Redesigning a minibinder against ribosome-binding factor A

The target was ribosome-binding factor A from Halorhodospira halophila: MAKDYPRSRRIAEQLRRELAEVIRDDVDDPRVGSVTISEVQVSRDLAHATVYVTVLGAEAAEAQAGIDILNKAHGFLRSQVARRIRAKRTPSLRFLHDTAFDRGARLSALIDEVAPPPADDEPSKE

The starting binder was a miniprotein of 63 residues: MSPLDRATLEASKRLNEEQMEGFAGRVAERVRRARGSKAAFRTYLHMWEMFDGYMEAKRRAEQ

Backbone model:
């Protein structure tokens, strides 16, 4: 079967790389913190991108404050990315906190990797 | 009040959000060329914070 990359997935992957560099190089506000891009989703018409981010070592309110700064500066960030991508059109950006895969799920996977459970009962609740 | 702050306030009184994006973008690009991208980011963010504050103050005064 031929490899099939929809245009939106290709652009999303490129945005993830270039936007990570733009945030590292160009963003200068202490409230933003150590941002990592978890995922980029680009709409089918290529007009809009949703950027899921995590903030290393930040509590939820602190992470959201940094994300609010990124959203306020979305036009600037889009401009910087557009210079790097050379696409005819760069999607508009919005940033969301990636809370669905926080430390708990990641940590559990790491623990299982190091010390697999011998028996599988009494899983986490809540 | 800095000259940038004065110009941004005047723009806020006259421009809608779309026009303000164009204005802030042009200012940020000039700052980027003169002082680099981090300075441009700070300027852009500051201008938008001022615009949002002006719009909120205006909205409250209408009540």
């Amino acid at each position: 079967m031929a490899k099939d990359y929809p245009r939106s997935r290709r652009i999303a992957e490129q945005l993830r790389r270039e936007l990570a560099e733009v945030i590292r190089d160009d963003v200068d506000d202490p409230r933003v913190g150590s941002v990592t891009i978890s995922e980029v989703q680009v709409s089918r018409d290529l007009a809009h991108a949703t950027v899921y981010v995590t903030v290393l070592g930040a509590e939820a309110a602190e992470a959201q404050a940094g994300i609010d700064i990124l959203n306020k500066a979305h036009g600037f960030l889009r401009s910087q990315v557009a210079r790097r991508i050379r696409a005819k059109r760069t999607p508009s950006l919005r940033f969301l906190h990636d809370t669905a895969f926080d430390r708990g799920a990641r940590l559990s996977a790491l623990i299982d990797e190091v010390a697999p459970p011998p028996a599988d009962d009494e899983p986490s609740k809540e | 009040m800095s000259p940038l702050d004065r110009a941004t306030l005047e723009a806020s009184k006259r421009l809608n959000e779309e026009q303000m994006e164009g204005f802030a973008g042009r200012v940020a690009e000039r700052v980027r060329r003169a002082r680099g991208s981090k300075a441009a980011f700070r300027t852009y963010l500051h201008m938008w914070e001022m615009f949002d504050g002006y719009m909120e103050a205006k909205r409250r005064a209408e009540q």

Every structure and binding effect described here was computed, and nothing was measured at the bench.

The site on the target had an acidic stretch, where D25 and D26 in a helix led into a loop holding V27, D28, D29 and the basic R31. Beside it lay a helical surface with the nonpolar I69, A73, G75 and F76, the polar H74 and Q80, and the positively charged K72 and R83. The starting binder laid its third helix across this site, with its second helix reaching the edge near the target's F76 and R83. All mutations were in the binder, and each design was built from, and compared with, the best design so far.

Design 1. With R30Q, predicted affinity rose above that of the starting binder. Position 30 sat in the binder's second helix, and neither the arginine nor the glutamine kept up any contact with the target. The mutation removed a positive charge from an arginine-rich segment, which may have eased repulsion within the binder, but the contacts offered no explanation. R30Q was carried forward.

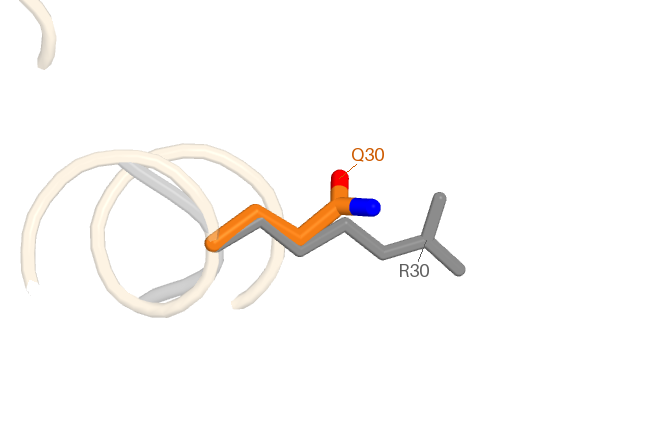
The R30Q mutation, with the old side chain in gray and the new one in orange; target residues, blue in these close-ups, are too distant to appear here. The close-ups each come from a single predicted structure, whose polar contacts are dashed; the discussion ignores those that don't recur across predictions.

Design 2. D52T, in the third helix, was predicted to diminish binding greatly. The aspartate had formed a salt bridge with the target's K72, and with threonine in its place the binder could not be positioned reliably. Threonine has no charge to offer a lysine, and its branched side chain is a modest helix former, so the lost ion pair was a likely cause, perhaps with some cost to the helix. D52 stayed.

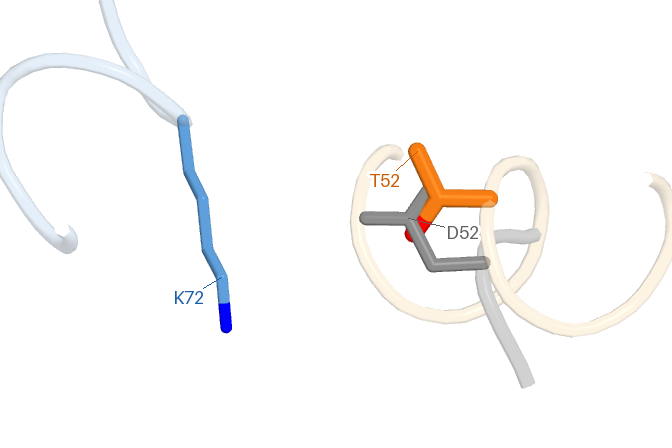
The D52T mutation beside the target's K72.

Design 3. K38N sent predicted affinity sharply down. Near the start of the third helix, the lysine had hydrogen-bonded to the backbone of the target's D25 and V27 while lying against D25, D26 and D28. The asparagine variant gave no trustworthy complex. Asparagine can donate hydrogen bonds, but it is short and neutral, and it probably could not replace a long side chain delivering a positive charge into such acidic surroundings. The lysine was kept.

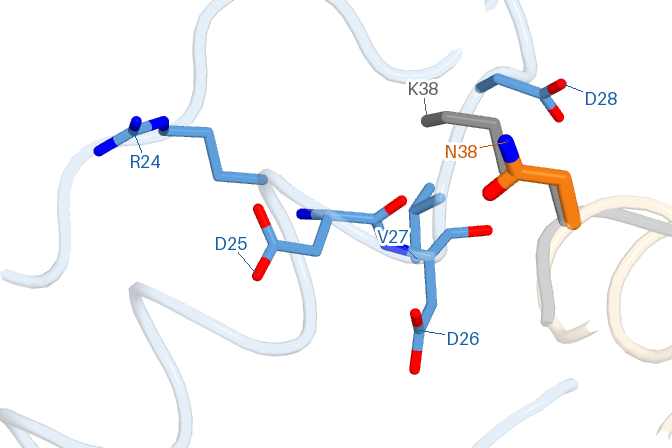
The K38N mutation with target residues R24 through D28.

Design 4. After F41Y, the modelled interface deteriorated severely. The binder's F41 had been at the center of the site, its ring touching the target's D26, V27 and D28 on one side and A73 and F76 on the other. Tyrosine adds only a hydroxyl, yet the binding arrangement became uncertain. A plausible reading is that the space fitted phenylalanine closely and had no room or partner for a buried polar group. The mutation was dropped.

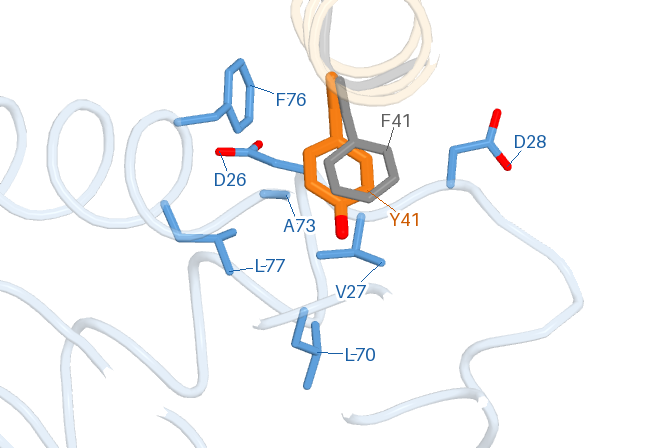
F41Y, superimposed on the earlier design's pose, with target residues including D26, V27, D28, A73 and F76.

Design 5. A28I+K38H was expected to reduce affinity by a wide margin. In the binder's second helix, A28 had rested against the target's F76, while K38 had bonded to the backbone of the acidic stretch. No dependable pose emerged for the pair. Isoleucine may have crowded F76, and histidine lacks both the reach and the steady charge of lysine, but their effects could not be separated. Neither was retained.

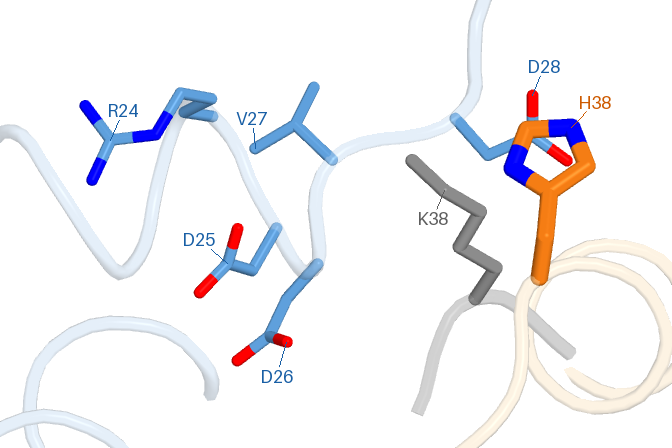
K38H from design 5, overlaid on the earlier pose, with target residues R24 through D28.

Design 6. For F41I, predicted affinity was far lower. Isoleucine kept the position hydrophobic, but the model no longer settled on a placement for the binder. A shorter side chain that branches near the backbone presumably could not span the gap between the target's V27 and F76 as the flat ring had. Together with the tyrosine result, this suggested that shape mattered here as well as hydrophobicity. F41 remained.

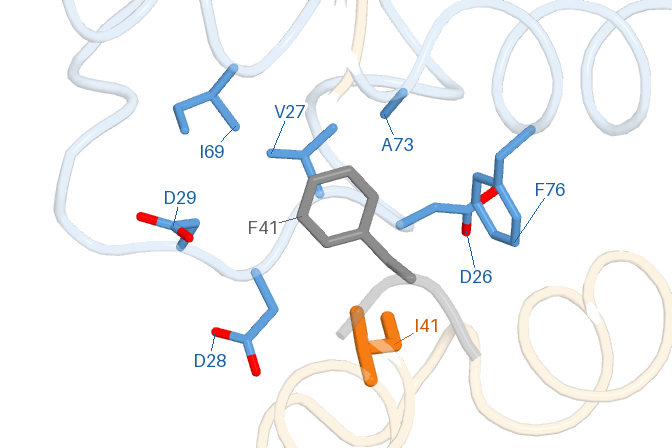
F41I, superimposed on the earlier pose, among target residues including V27, D28, I69, A73 and F76.

Design 7. Combining A40I+F41Y made predicted affinity fall steeply. Both original residues, neighbors in the third helix, had touched the target's F76, and the double mutant could not be docked with any certainty. Since F41Y had produced a similar drop alone, this design said little about isoleucine at position 40, except that it did not rescue the tyrosine. Both mutations were set aside.

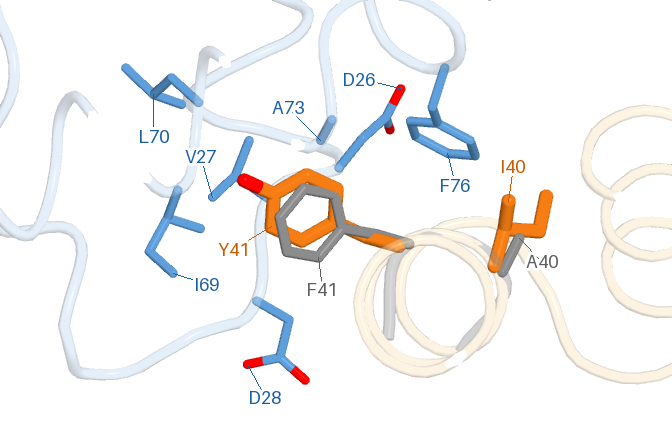
A40I+F41Y, overlaid on the earlier pose, with target residues including D26, V27, D28, A73 and F76.

Design 8. E49Q was predicted to diminish binding drastically. From the third helix, the glutamate had made a salt bridge with R31 in the target's loop, and the glutamine variant had no well-defined binding mode. The two side chains are nearly identical in size and shape, so this comparison pointed to the negative charge itself as the feature that mattered. The best design so far kept E49.

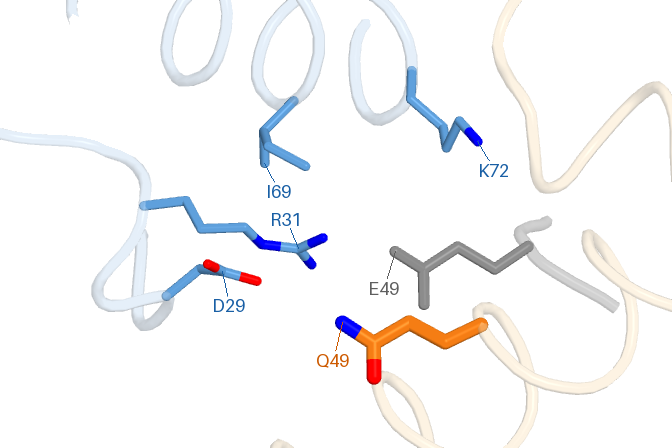
E49Q, superimposed on the earlier pose, with the target's D29, R31, I69 and K72.

Design 9. With K38S+F41Y, the modelled interface deteriorated badly. The lysine had held the backbone of the target's acidic stretch and the phenylalanine had filled the space next to it, and without them the binder's location was in doubt. Serine is probably too short to make the lysine's hydrogen bonds, although F41Y could have accounted for the result by itself. The pair was discarded.

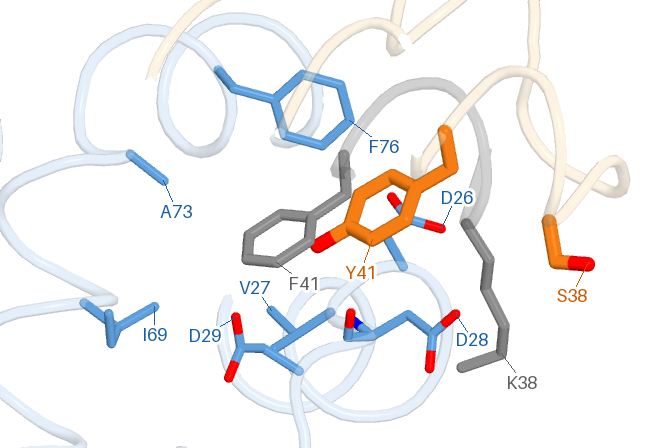
K38S+F41Y, overlaid on the earlier pose, with target residues including D26 through D29, A73 and F76.

Design 10. E17R+R32Q, both in the second helix, was predicted to boost binding. Position 17 had no lasting contact with the target before or after. The binder's R32 had been close to the target's R83, one positive charge beside another, whereas Q32 hydrogen-bonded to the target's Q80. Trading a likely repulsion for a hydrogen bond was the more visible explanation, but neither mutation was tried alone, so the gain belonged to the pair. Both joined R30Q in the best design so far.

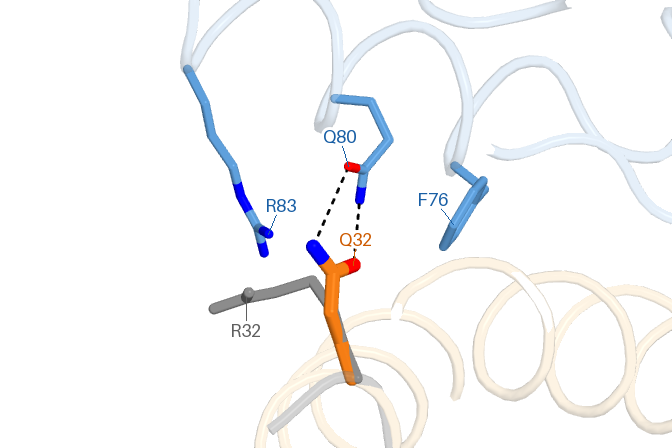
R32Q from design 10, with the target's F76, Q80 and R83.

Design 11. Predicted affinity for A40R+F41W was much lower. The alanine and phenylalanine had both nestled against the target's F76, and their larger replacements left no credible model of the complex. Tryptophan may have overfilled the space between the target's loop and helix, and arginine brought bulk and charge to a nonpolar contact. Either could have been responsible, and neither was carried forward.

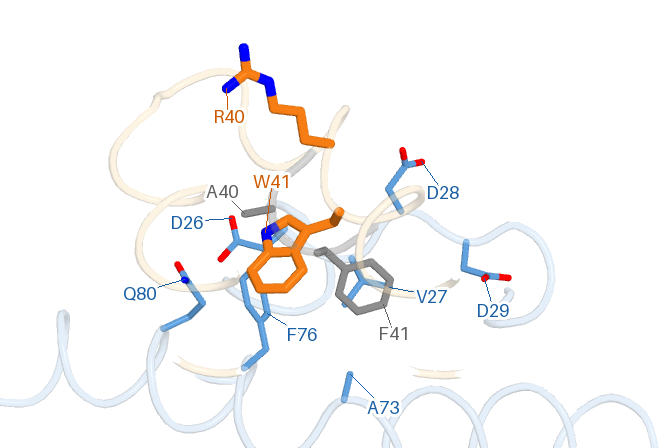
A40R+F41W, superimposed on the earlier pose, with target residues including V27, D28, A73, F76 and Q80.

Design 12. W48F left predicted affinity essentially unchanged. In the third helix, the tryptophan had leaned on the target's K72, and phenylalanine did the same. Elsewhere, a hydrogen bond appeared between the binder's E21 and the target's H74, without a net benefit. A lysine offers a nonpolar chain beneath its charged tip, and a smaller ring apparently covered it about as well. With nothing gained, W48 stayed for the next design.

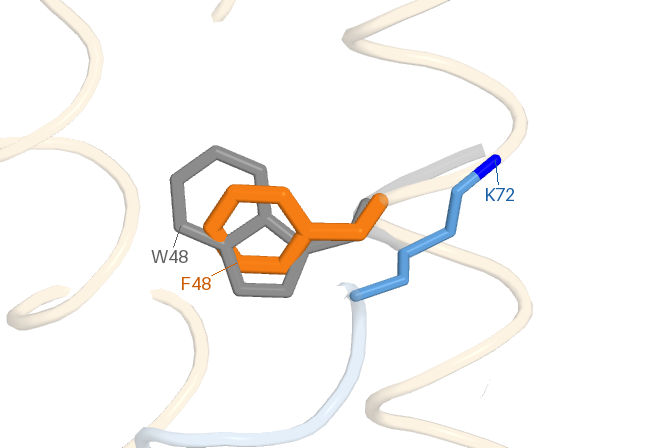
The W48F mutation next to the target's K72.

Design 13. M55Q was expected to enhance affinity. The position lay farther along the third helix, past D52, and neither methionine nor glutamine engaged the target consistently. Glutamine is more polar and still sits well in a helix, so it may have suited the binder's own surface, though the contacts did not account for the gain. This became the best design so far.

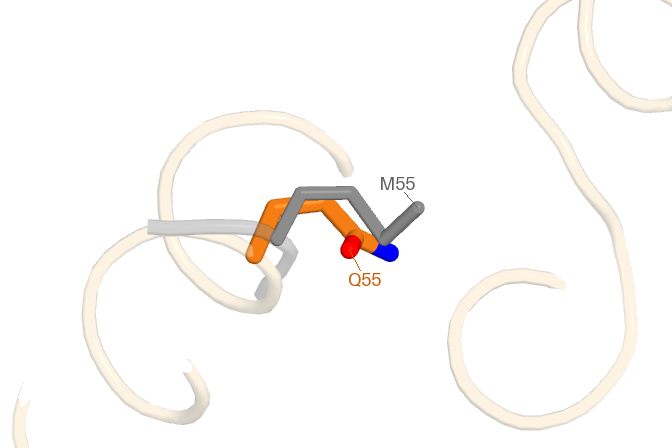
The M55Q mutation, with no target residue near enough to be drawn.

Design 14. On introducing F41H, predicted affinity fell a long way. The phenylalanine had again been wedged among the target's V27, D28, A73 and F76, and with histidine the pose became unreliable. Histidine preserves a flat ring, but a smaller and more polar one. Taken with tyrosine and isoleucine, it suggested that this space needed the size, flatness and nonpolar character of phenylalanine all at once. F41 was retained.

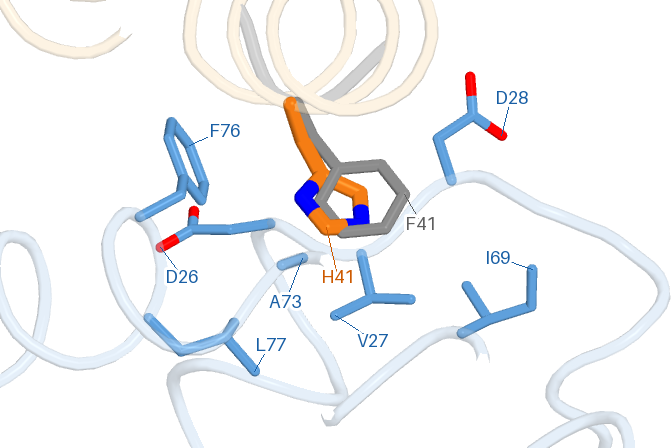
F41H, overlaid on the earlier pose, with target residues including V27, D28, A73 and F76.

Design 15. Q32F made no appreciable difference to predicted affinity. The glutamine's hydrogen bond to the target's Q80 gave way to a contact between the new ring and the target's R83. An aromatic face can lie favorably against an arginine, so one interaction may have paid for the other. This edge position seemed to accept quite different neutral side chains, and Q32 was left in place.

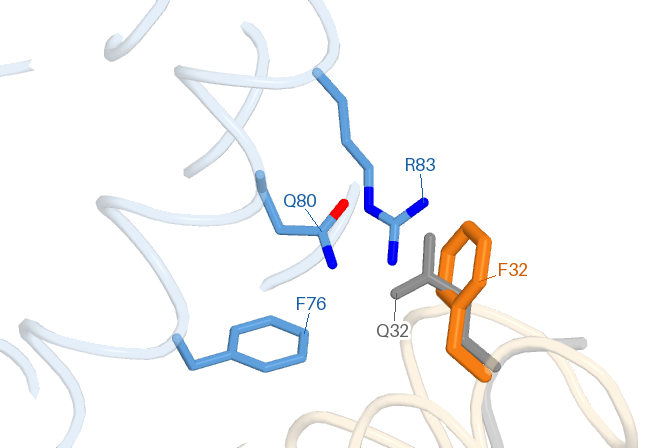
The Q32F mutation with the target's F76, Q80 and R83.

Design 16. With W48M, the modelled interface improved. Methionine lay against the target's K72 as tryptophan had, and the binder's neighboring E49 gained a contact with that same lysine. Since phenylalanine had only matched tryptophan, the advantage may have come from flexibility more than from smaller size alone. An unbranched chain could mold itself to the lysine and leave room for the glutamate. W48M was carried forward.

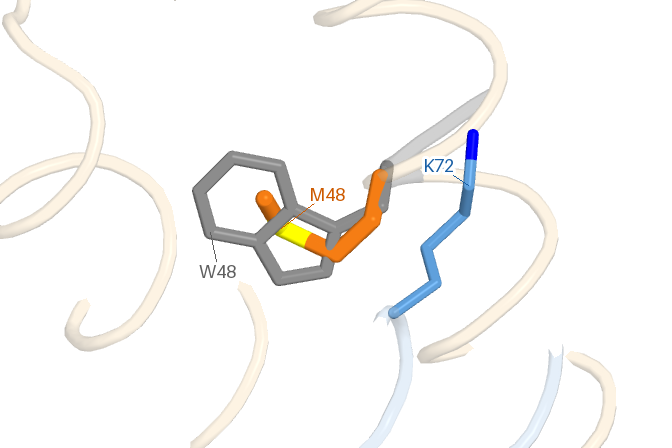
The W48M mutation next to the target's K72.

Design 17. R42Y+Y44F was expected to reduce affinity substantially. In the third helix, R42 had lain against the target's D28 and formed a salt bridge with it, while Y44 had covered the target's A73, G75 and F76. The double mutant yielded no convincing docked structure. Losing the charge opposite D28 was a plausible cause, but the hydroxyl of Y44 was removed at the same time and may also have mattered. Both original residues stayed.

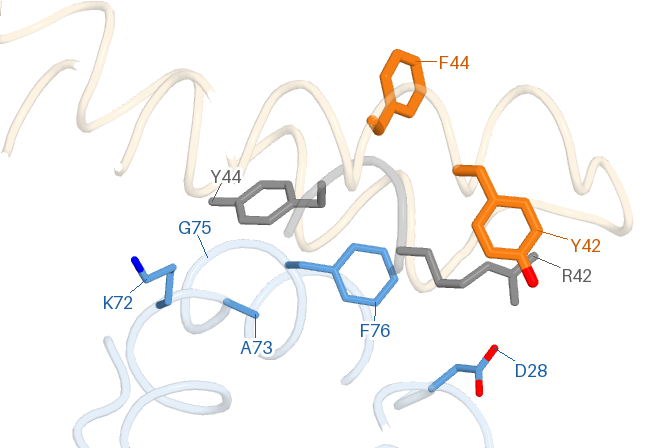
R42Y+Y44F, superimposed on the earlier pose, with the target's D28, K72, A73, G75 and F76.

Design 18. K38R+D52H was predicted to diminish binding heavily. K38 had supplied hydrogen bonds to the backbone of the target's D25 and V27, and D52 had paired with the target's K72. With both replaced, the binder's placement was unresolved. Arginine keeps the positive charge, though its broad tip might fit the backbone less well. Histidine gives up the negative charge, as threonine had, which may have been enough by itself. Neither mutation was adopted.

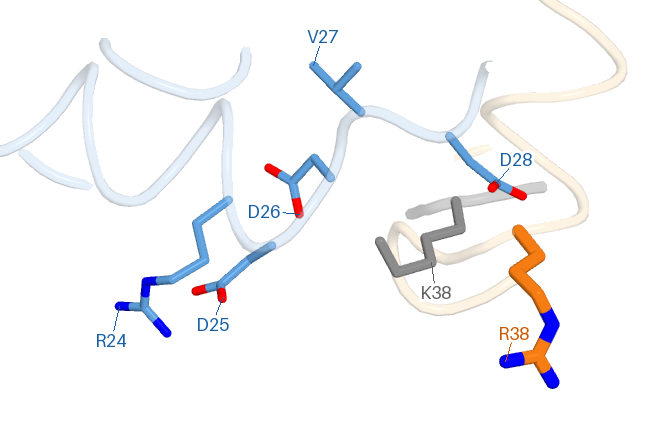
K38R from design 18, overlaid on the earlier pose, with target residues R24 through D28.

The best design overall was design 16, carrying E17R+R30Q+R32Q+W48M+M55Q: MSPLDRATLEASKRLNREQMEGFAGRVAEQVQRARGSKAAFRTYLHMMEMFDGYQEAKRRAEQ

Its predicted affinity was far higher than that of the starting binder, and its interface was modelled with confidence. The central contacts of the third helix were preserved, while the binder's E21 and Q32 hydrogen-bonded to the target's H74 and Q80, respectively.

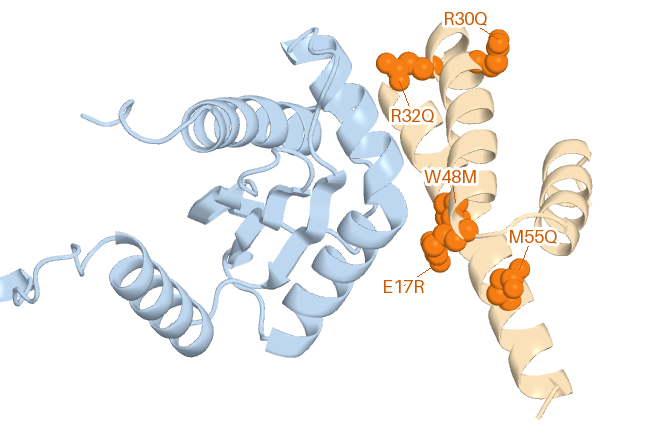
The whole final complex, with the target in pale blue, the binder in pale orange and the side chains that differ from the start as orange spheres.

For this target, the predictions favored a helix with phenylalanine at position 41, filling the space between the target's V27, A73 and F76, and with complementary charges on either side. At one end, they favored lysine at 38 for the backbone of the acidic stretch. At the other, they favored glutamate at 49 for the target's R31 and aspartate at 52 for its K72. The binder's R42 opposite D28, and its A28, A40 and Y44 around F76, also belonged to the preferred interface, although they were changed only in pairs, and the contacts of S37 and L45 went untested.

The room for improvement lay around that core. The predictions favored a flexible, nonpolar methionine at 48 against the target's K72, and glutamine at the noncontacting positions 30 and 55. Near the target's R83, a neutral glutamine or phenylalanine served about equally at 32, with the gain over arginine seen only alongside E17R. The changes they argued against were neutralizing the charges at 38, 49 or 52 and altering the shape or polarity of the ring at 41, even by a single hydroxyl.